Client: How does a minibinder cover greasy helical surface while also satisfying the acidic and basic side chains around it? My target is a DUF2623 family protein from Burkholderiaceae.

Target: MTQRTNMATTLFEVGFQAGLDADEAPDAFDMSRYKQHYVLGFVVGRSIVESGQRASRMAGAAMAGELGARYSLPLDLLLVELEFSLEQKEKVRSSYEKITEGAKNG

Starting binder: MKSESLSVLISLFRRFARKFDSGDKGFIKVMKKLLKQASKASSEDLREFVELVKEEIKKREKKGPASTYAGTALVLYLQYELERRENE

The predicted pose of the binder on its target:
Amino acid sequence: MTQRTNMATTLFEVGFQAGLDADEAPDAFDMSRYKQHYVLGFVVGRSIVESGQRASRMAGAAMAGELGARYSLPLDLLLVELEFSLEQKEKVRSSYEKITEGAKNG
Amino acid sequence: MKSESLSVLISLFRRFARKFDSGDKGFIKVMKKLLKQASKASSEDLREFVELVKEEIKKREKKGPASTYAGTALVLYLQYELERRENE
């Protein structure tokens, strides 16, 4: 199946709304119970909230990379799904890799 | 000649962007209202709205505003919504 299913699209939207509504980002164990598109929606939606609370120009891309890595979303999924500029893509990647490299070194 | 529904979406998006750029936490509530209005809009109006948001993202990117991520995320949500409707 090369196209998104109805379940995947519904899960993304539900996750996005949950990311907007959450008081805090849950830990990786709690998030591991959810299907990939719910987690993707949550990361994308939560990153809006987190970035809007910061004065950083690239905070949204940084948060998306950081949370994506925390929740074990494939980096390629994040980069393909979001129509980022090159600069934002590089920020997503560097933030993601910082988390995954930190985990390996720690 | 924009429909009334499309005009409401554009207005809400502009309000969201203003609040987001100024750090006004009310941006979350405006985003939720925008998503609710999008759920009521026709697919044709949503497709046009997506293109307008993409155009705004390009303008803002040239000036470097903090809100380009949020616009990109909104576009993704609306594309999922349109795909969901086509799959029904």

Consultant: Take each trial against the reference, the best design so far. All structures and binding outcomes here are computed, not measured. Changed residues are the binder's, and the partners they touch are the target's.

Client: Glu61 grazes Ser85 and Gln88, and Tyr77 lies against Phe12, Glu13 and Phe16. Does Glu61His/Tyr77Met leave affinity intact?

Consultant: No, predicted affinity drops. His61 has no lasting partner. Met77 keeps all three neighbours, but may cover them less well than a ring.

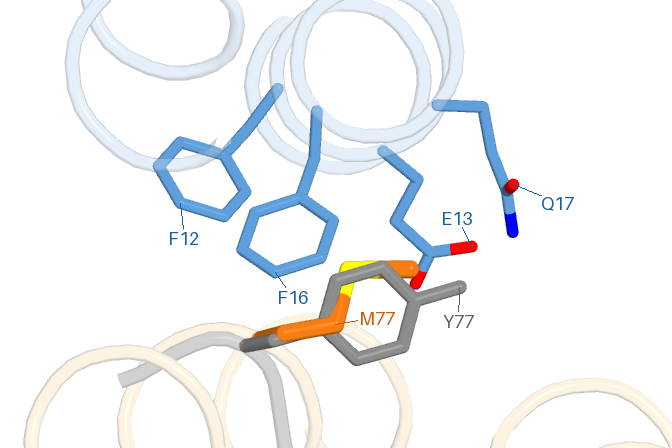
Tyr77Met (old side chain gray, new orange) near target Phe12, Glu13 and Phe16 (blue). Throughout, dashed lines are the polar contacts of just the one model drawn; the description keeps to bonds found in a majority of the models.

Client: Gly64 is free, Leu76 touches Phe12, Glu81 and Leu82, and Tyr80 hydrogen-bonds to Arg4, His37 and Glu81. The binder's own Glu81 faces Glu13. What's the outcome of Gly64Lys/Leu76Phe/Tyr80Phe/Glu81Lys?

Consultant: A predicted reduction in binding. Lys64 pairs with Glu87, Lys81 with Glu13, and Phe76 shifts toward target Glu83. Lacking a hydroxyl, Phe80 loses those hydrogen bonds, perhaps outweighing the gains.

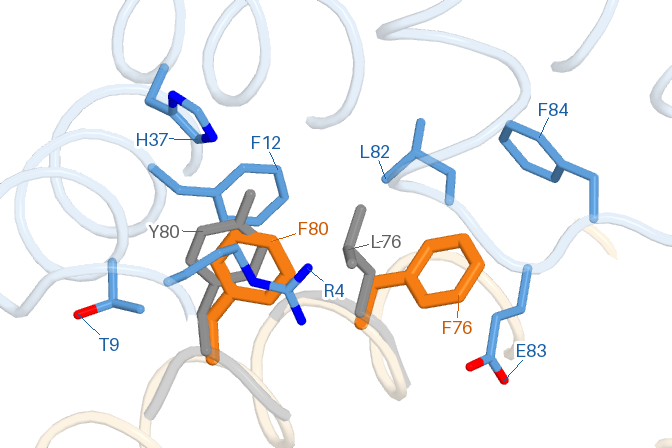
Tyr80Phe/Leu76Phe near target Arg4, Phe12, His37 and Leu82.

Client: Lys54 brushes target Glu83, and binder Glu81 sits by like-charged Glu13. Is Lys54Tyr/Glu81Arg stronger, weaker or unchanged?

Consultant: Weaker, as modelled. Tyr54 stays marginal and Arg81 forms a salt bridge with Glu13, so these contacts don't explain the drop.

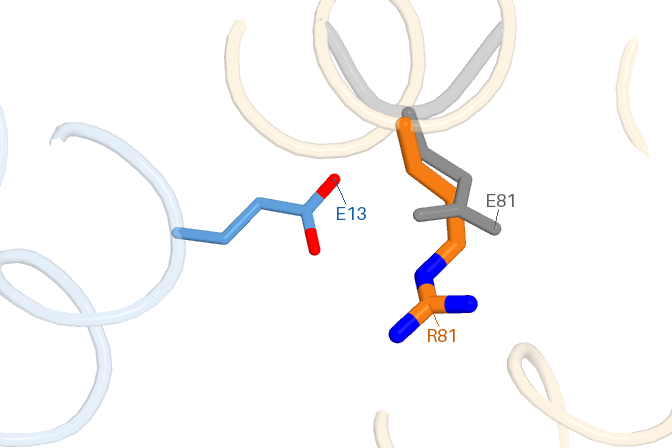
Glu81Arg beside target Glu13.

Client: Ile28 rests on Val49, and Ala66 skims Arg57. Could Ile28Trp/Ala66Leu weaken the interaction?

Consultant: Yes, it is predicted to. Leu66 reaches Ala55, Ser56 and Arg57, but Trp28 leaves Val49, possibly because its rings are too bulky there.

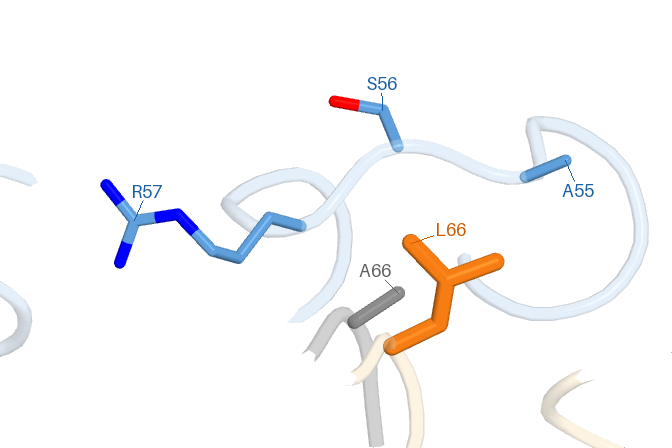
Ala66Leu near target Ala55, Ser56 and Arg57.

Client: Tyr69 nestles among Ser47, Ile48, Gly60, Ala64 and Phe84, and Ala73 touches Ile48. Tyr80 has its hydrogen bonds, and binder Glu81 faces Glu13. Does Tyr69Leu/Ala73Leu/Tyr80Phe/Glu81His do anything?

Consultant: Yes, it greatly weakens predicted binding. Leu73 gains contacts and His81 bonds to Glu13, but Leu69 keeps only Gly60, and Phe80 only Thr9 and Phe12. Losing both tyrosines is a plausible cause.

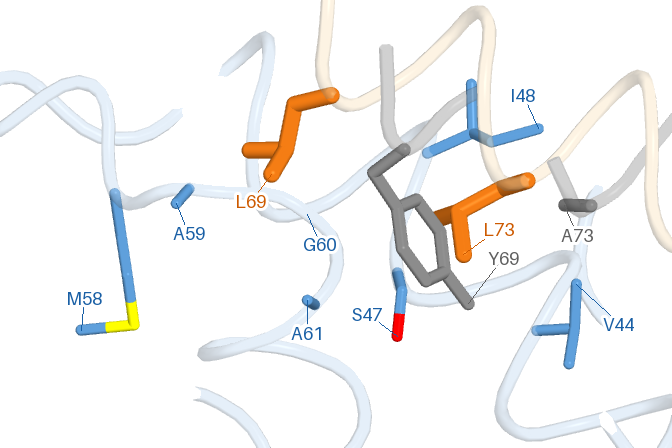
Tyr69Leu/Ala73Leu near target Val44, Ser47, Ile48 and Gly60.

Client: Ser7 is free, Lys54 brushes target Glu83, Thr72 touches Phe84, and Ala73 meets Ile48. Is Ser7Gln/Lys54Arg/Thr72Gln/Ala73Gly a help, a hindrance or neither?

Consultant: A predicted help, and it becomes the reference. Arg54 forms a salt bridge with target Glu83, while Gln72 hydrogen-bonds to that residue's backbone and to Gln88. Gln7 stays free and Gly73 makes only glancing contact. Longer polar reach probably helps, though no change is isolated.

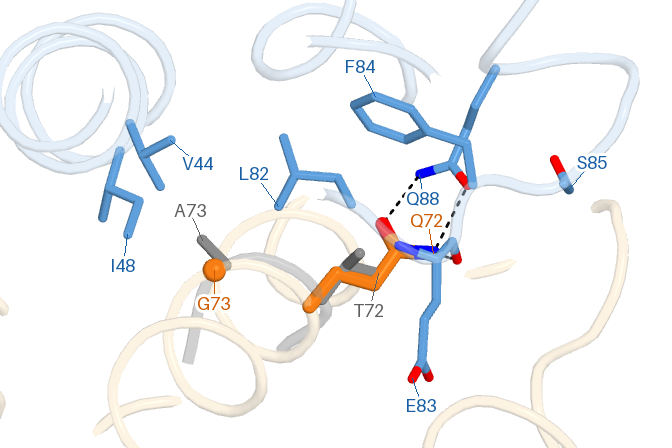
Thr72Gln/Ala73Gly near target Ile48, Glu83 and Gln88.

Client: Leu76 and Tyr80 both touch target Phe12 and Glu81. Does Leu76Arg/Tyr80Leu leave affinity intact?

Consultant: Yes, predicted affinity is about the same, and the reference stays. Leu80 keeps only Phe12, but Arg76 makes a salt bridge and a backbone hydrogen bond with target Glu81, which may compensate.

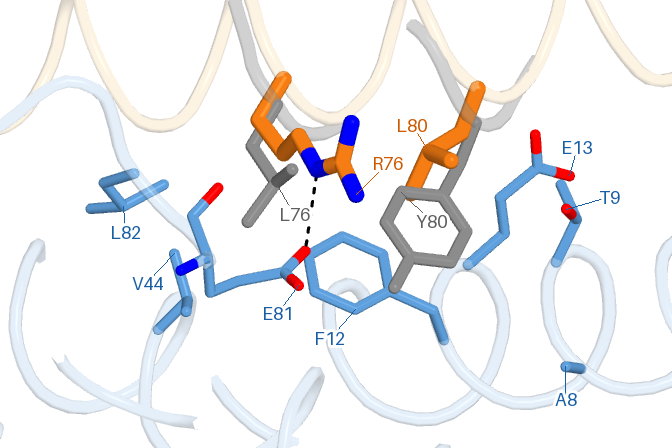
Tyr80Leu/Leu76Arg near target Phe12, Glu81 and Leu82.

Client: Gly64 grazes Arg57, and Tyr69 hydrogen-bonds to Ser47. What comes of Gly64Lys/Tyr69Phe?

Consultant: No meaningful predicted shift, so neither is kept. Lys64 pairs with Glu87 but lies near positive Arg57. Phe69 retains the packing without the hydrogen bond, suggesting the ring matters more than the hydroxyl.

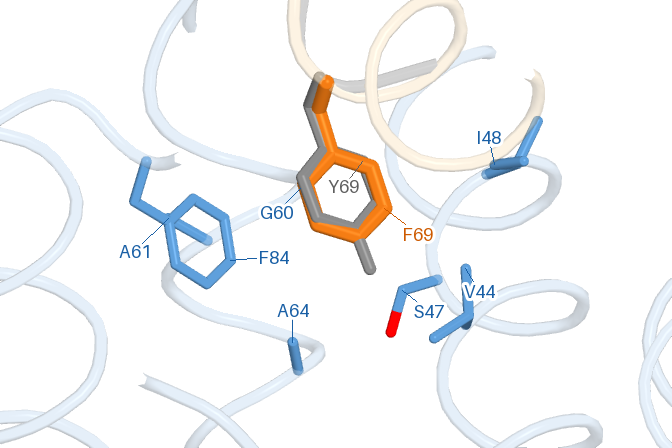
Tyr69Phe among target Ser47, Ile48, Gly60 and Phe84.

Client: Met31 touches Leu20, Tyr69 sits by Phe84, Tyr80 by His37, and binder Glu81 by Glu13. Where does Met31His/Tyr69Glu/Tyr80Ser/Glu81Asp fall: stronger, weaker or unchanged?

Consultant: Far weaker, by prediction. His31 adds Phe16 and Ile48, Glu69 bonds to the Gly60 and Ala61 backbone, and Ser80 bonds to Glu13, which Asp81 still faces. These gains probably cannot replace the packing of two rings.

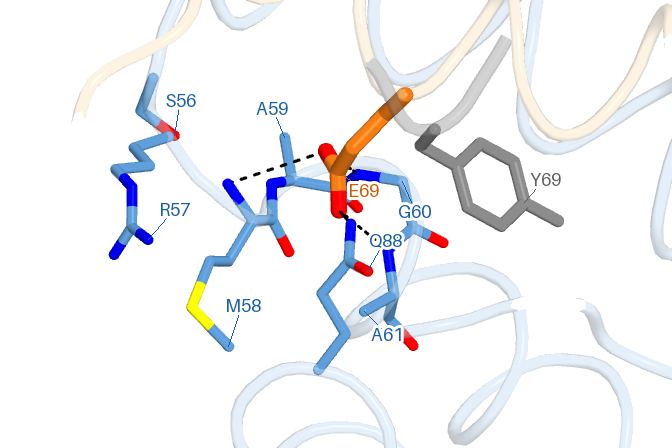
Tyr69Glu near target Met58, Gly60 and Ala61.

Client: Phe20 covers Ile48, Ser51 and Gly52, and Gly73 skims Val44. Binder Glu81 faces Glu13, and binder Glu83 pairs with Arg4. Could Phe20Glu/Gly73Gln/Glu81Arg/Glu83Pro weaken binding?

Consultant: Yes, the predicted loss is large. Gln73 packs against Val44 and Ile48, and Arg81 pairs with Glu13, but Glu20 and Pro83 disengage. Charge likely suits the Ile48 patch poorly, and proline may disturb the binder's fourth helix.

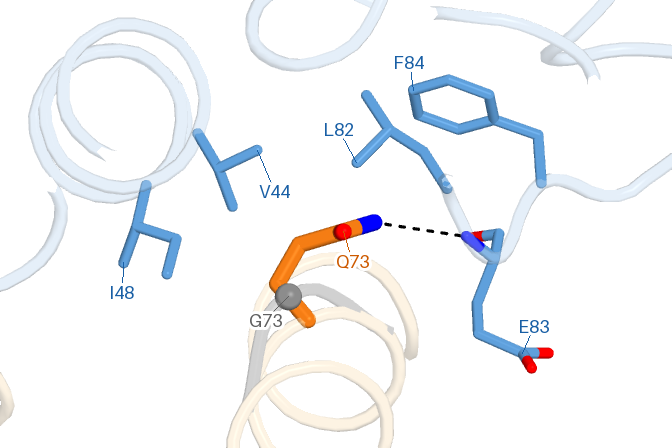
Gly73Gln near target Val44, Ile48 and Glu83.

Client: Leu35 leans on Phe16, and Ala70 on Ile48. Does Leu35Ala/Ala70Val affect binding at all?

Consultant: Yes, modelled binding falls sharply. Ala35 no longer reaches Phe16, while Val70 still meets Ile48. Lost hydrophobic cover, crowding by valine or both could be responsible.

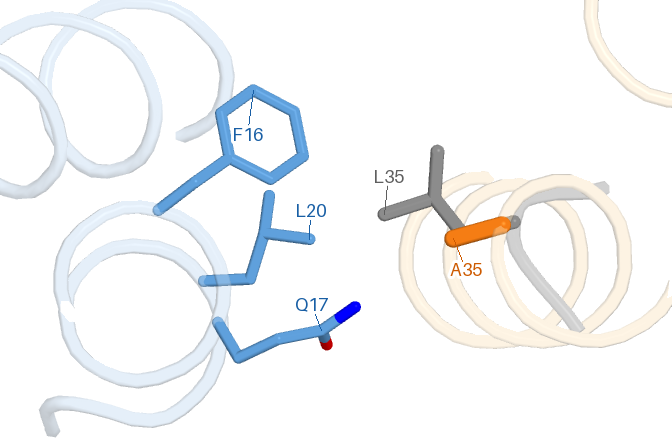
Leu35Ala near target Phe16, Gln17 and Leu20.

Client: Lys32 forms a salt bridge with Asp21, and Lys62 is free. What's your verdict on Lys32Gln/Lys62Gln?

Consultant: Neither help nor hindrance is predicted, so the reference stands. Gln62 stays free, and Gln32 hydrogen-bonds to Asp21, apparently an adequate substitute.

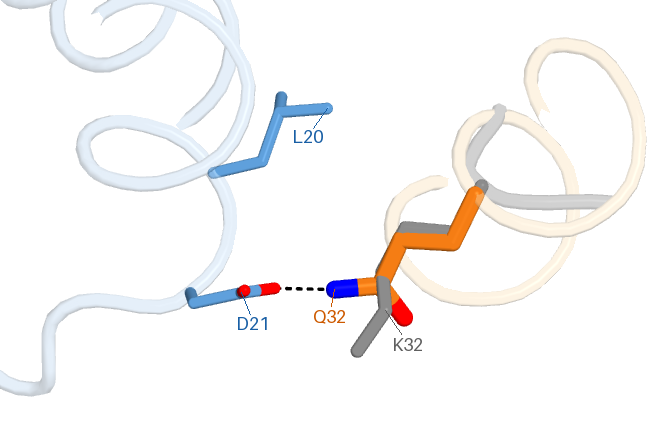
Lys32Gln beside target Leu20 and Asp21.

Client: Phe20 and Ala70 share Ile48, Tyr77 covers Phe12 and Phe16, and binder Glu81 meets Glu13. Does affinity survive Phe20Val/Ala70Val/Tyr77Lys/Glu81Ala?

Consultant: No, predicted affinity drops steeply. Lys77 pairs with Glu13 and Val70 keeps Ile48, but Val20 and Ala81 hardly reach the target. Removing two aromatic rings may be the cost.

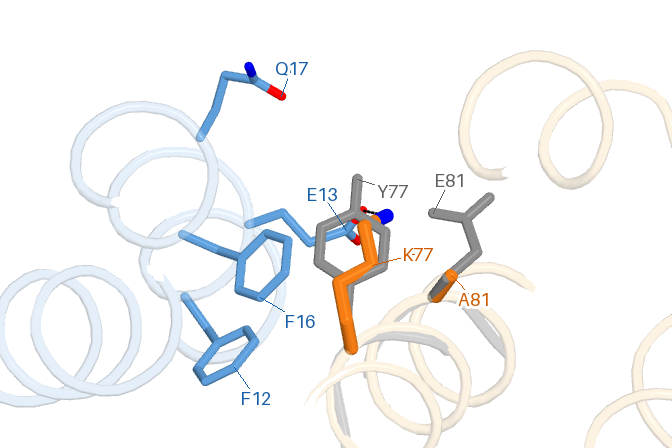
Tyr77Lys/Glu81Ala near target Phe12, Glu13 and Phe16.

Client: Gly64 grazes Arg57, Tyr77 bonds to Gln17, Tyr80 to Arg4, His37 and Glu81, and binder Glu81 to Glu13. What results from Gly64Ala/Tyr77Phe/Tyr80Glu/Glu81Gly?

Consultant: A large predicted reduction. Ala64 engages Arg57, Phe77 keeps its packing but not Gln17, and Gly81 nearly lets go. Glu80 loses the hydrogen bonds and sits near target Glu81, where repulsion is likely.

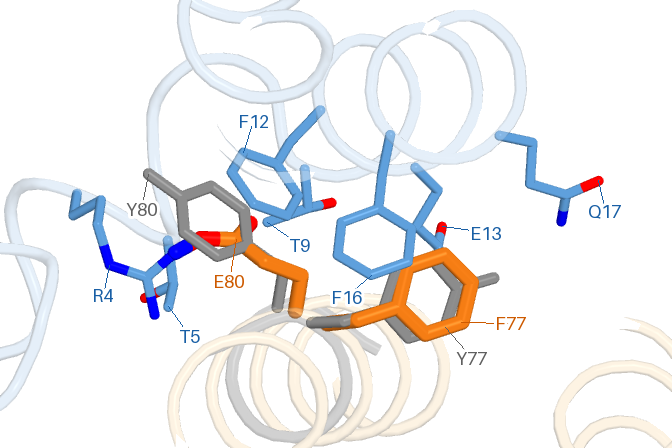
Tyr80Glu/Tyr77Phe near target Thr9, Phe12 and Phe16.

Client: Phe20 and Phe27 share Gly52, Leu35 touches Phe16, and Tyr80 reaches His37. How would you classify Phe20Tyr/Phe27Leu/Leu35Phe/Tyr80Phe?

Consultant: As a weaker binder, by prediction. Phe35 adds Gln17 and Leu20, but Tyr20 and Leu27 lose steady contact and Phe80 forfeits the hydrogen bonds, probably the greater cost.

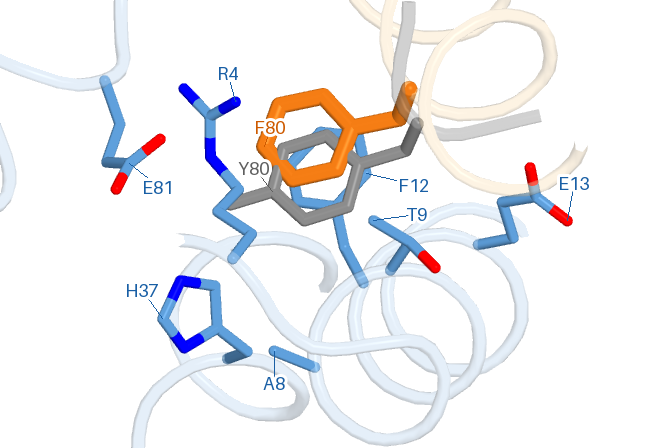
Tyr80Phe near target Arg4, Phe12, His37 and Glu81.

Client: Phe20 covers Ile48, Ser51 and Gly52, and Gly64, in a loop, skims Arg57. Could Phe20Met/Gly64Lys weaken the interaction?

Consultant: Unlikely; it is predicted to strengthen it, and becomes the reference. Met20 keeps Ile48 and Gly52. Lys64 lies against Arg57 despite their like charges, and binder Glu61 and Thr68 gain a salt bridge and a hydrogen bond to that arginine. This network may explain the gain, though neither change is isolated.

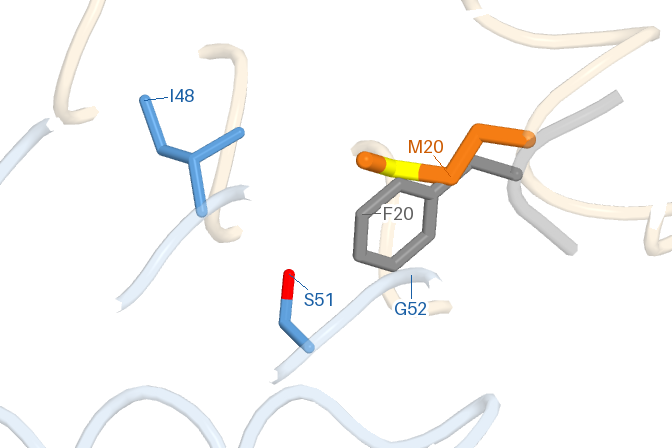
Phe20Met near target Ile48, Ser51 and Gly52.

Client: Tyr69 spans Ser47, Gly60 and Phe84, Ala70 touches Ile48, Tyr77 covers Phe12 and Phe16, and Glu88 brushes Asn6. Does Tyr69Gln/Ala70Ile/Tyr77Ser/Glu88Arg do anything?

Consultant: Yes, computed binding is much weaker. Gln69 bonds to Ser47 but loses Gly60 and Phe84, and Ser77 bonds to Glu13 but loses Phe12. Ile70 disengages and Arg88 stays marginal. Small polar groups seem poor substitutes for these rings.

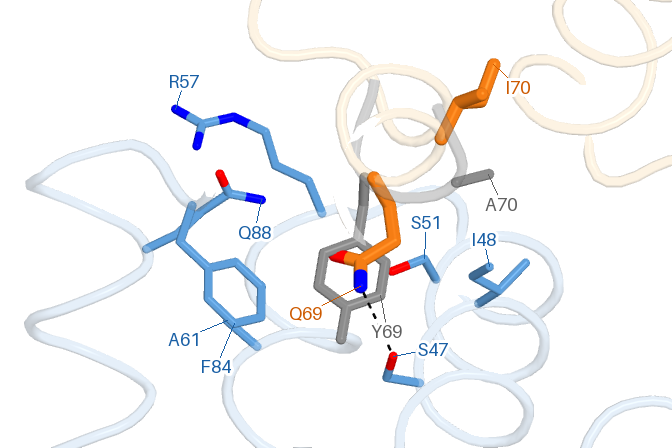
Tyr69Gln/Ala70Ile near target Ser47, Ile48 and Phe84.

Client: Lys32 pairs with Asp21, Tyr69 bonds to Ser47 and Gly60, binder Glu81 faces Glu13, and Glu88 brushes Asn6. Does Lys32Glu/Tyr69Trp/Glu81Lys/Glu88Val help, hinder or neither?

Consultant: It hinders predicted binding. Trp69 extends to Gln88 and Val92, Lys81 pairs with Glu13, and Val88 stays marginal. Glu32, however, confronts Asp21, and that repulsion may contribute.

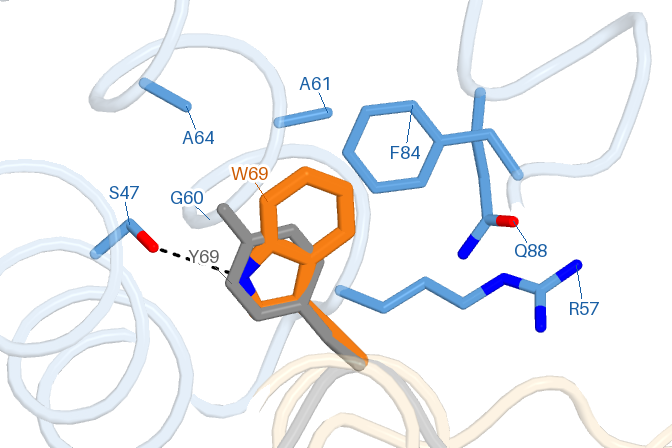
Tyr69Trp among target Ser47, Arg57, Phe84 and Gln88.

Client: Which design comes out best overall?

Consultant: The predictions favor the one carrying Ser7Gln/Phe20Met/Lys54Arg/Gly64Lys/Thr72Gln/Ala73Gly: MKSESLQVLISLFRRFARKMDSGDKGFIKVMKKLLKQASKASSEDLREFVELVREEIKKREKKKPASTYAGQGLVLYLQYELERRENE

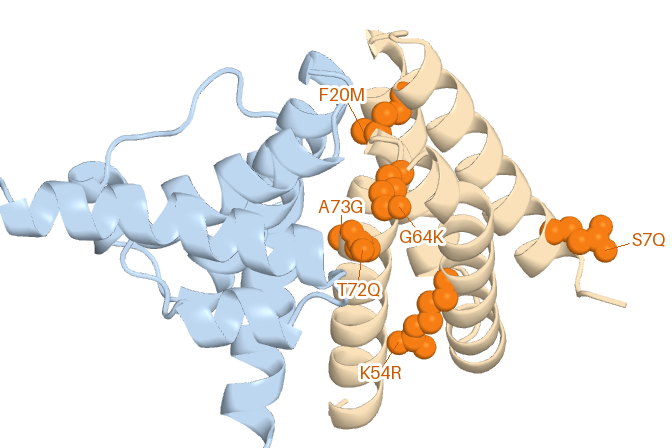
The final complex, target pale blue and binder pale orange, with side chains that differ from the start as orange spheres.

Client: So what does this target want?

Consultant: Because changes come in groups, the lessons are inferences. The predictions favor aromatic rings on the binder's fourth helix: tyrosine or phenylalanine at 69 against Ile48 and Phe84, tyrosine at 77 over Phe12 and Phe16, and tyrosine at 80 bonding to target His37 and Glu81. Leucine at 80 is tolerated alongside Arg76.

They also favor hydrophobic cover from binder Met20, Phe27, Ile28 and Leu35, with a small alanine at 70. At the edges, they favor binder Arg54 and Gln72 reaching target Glu83, contacts around target Arg57, and a hydrogen-bond donor at binder position 32.

Designs fare worse with acids at binder positions 20, 32, 69 or 80, with proline at 83, or without a ring at 69 or 77. No design that replaces binder Glu81 improves, even when it gains a salt bridge to target Glu13.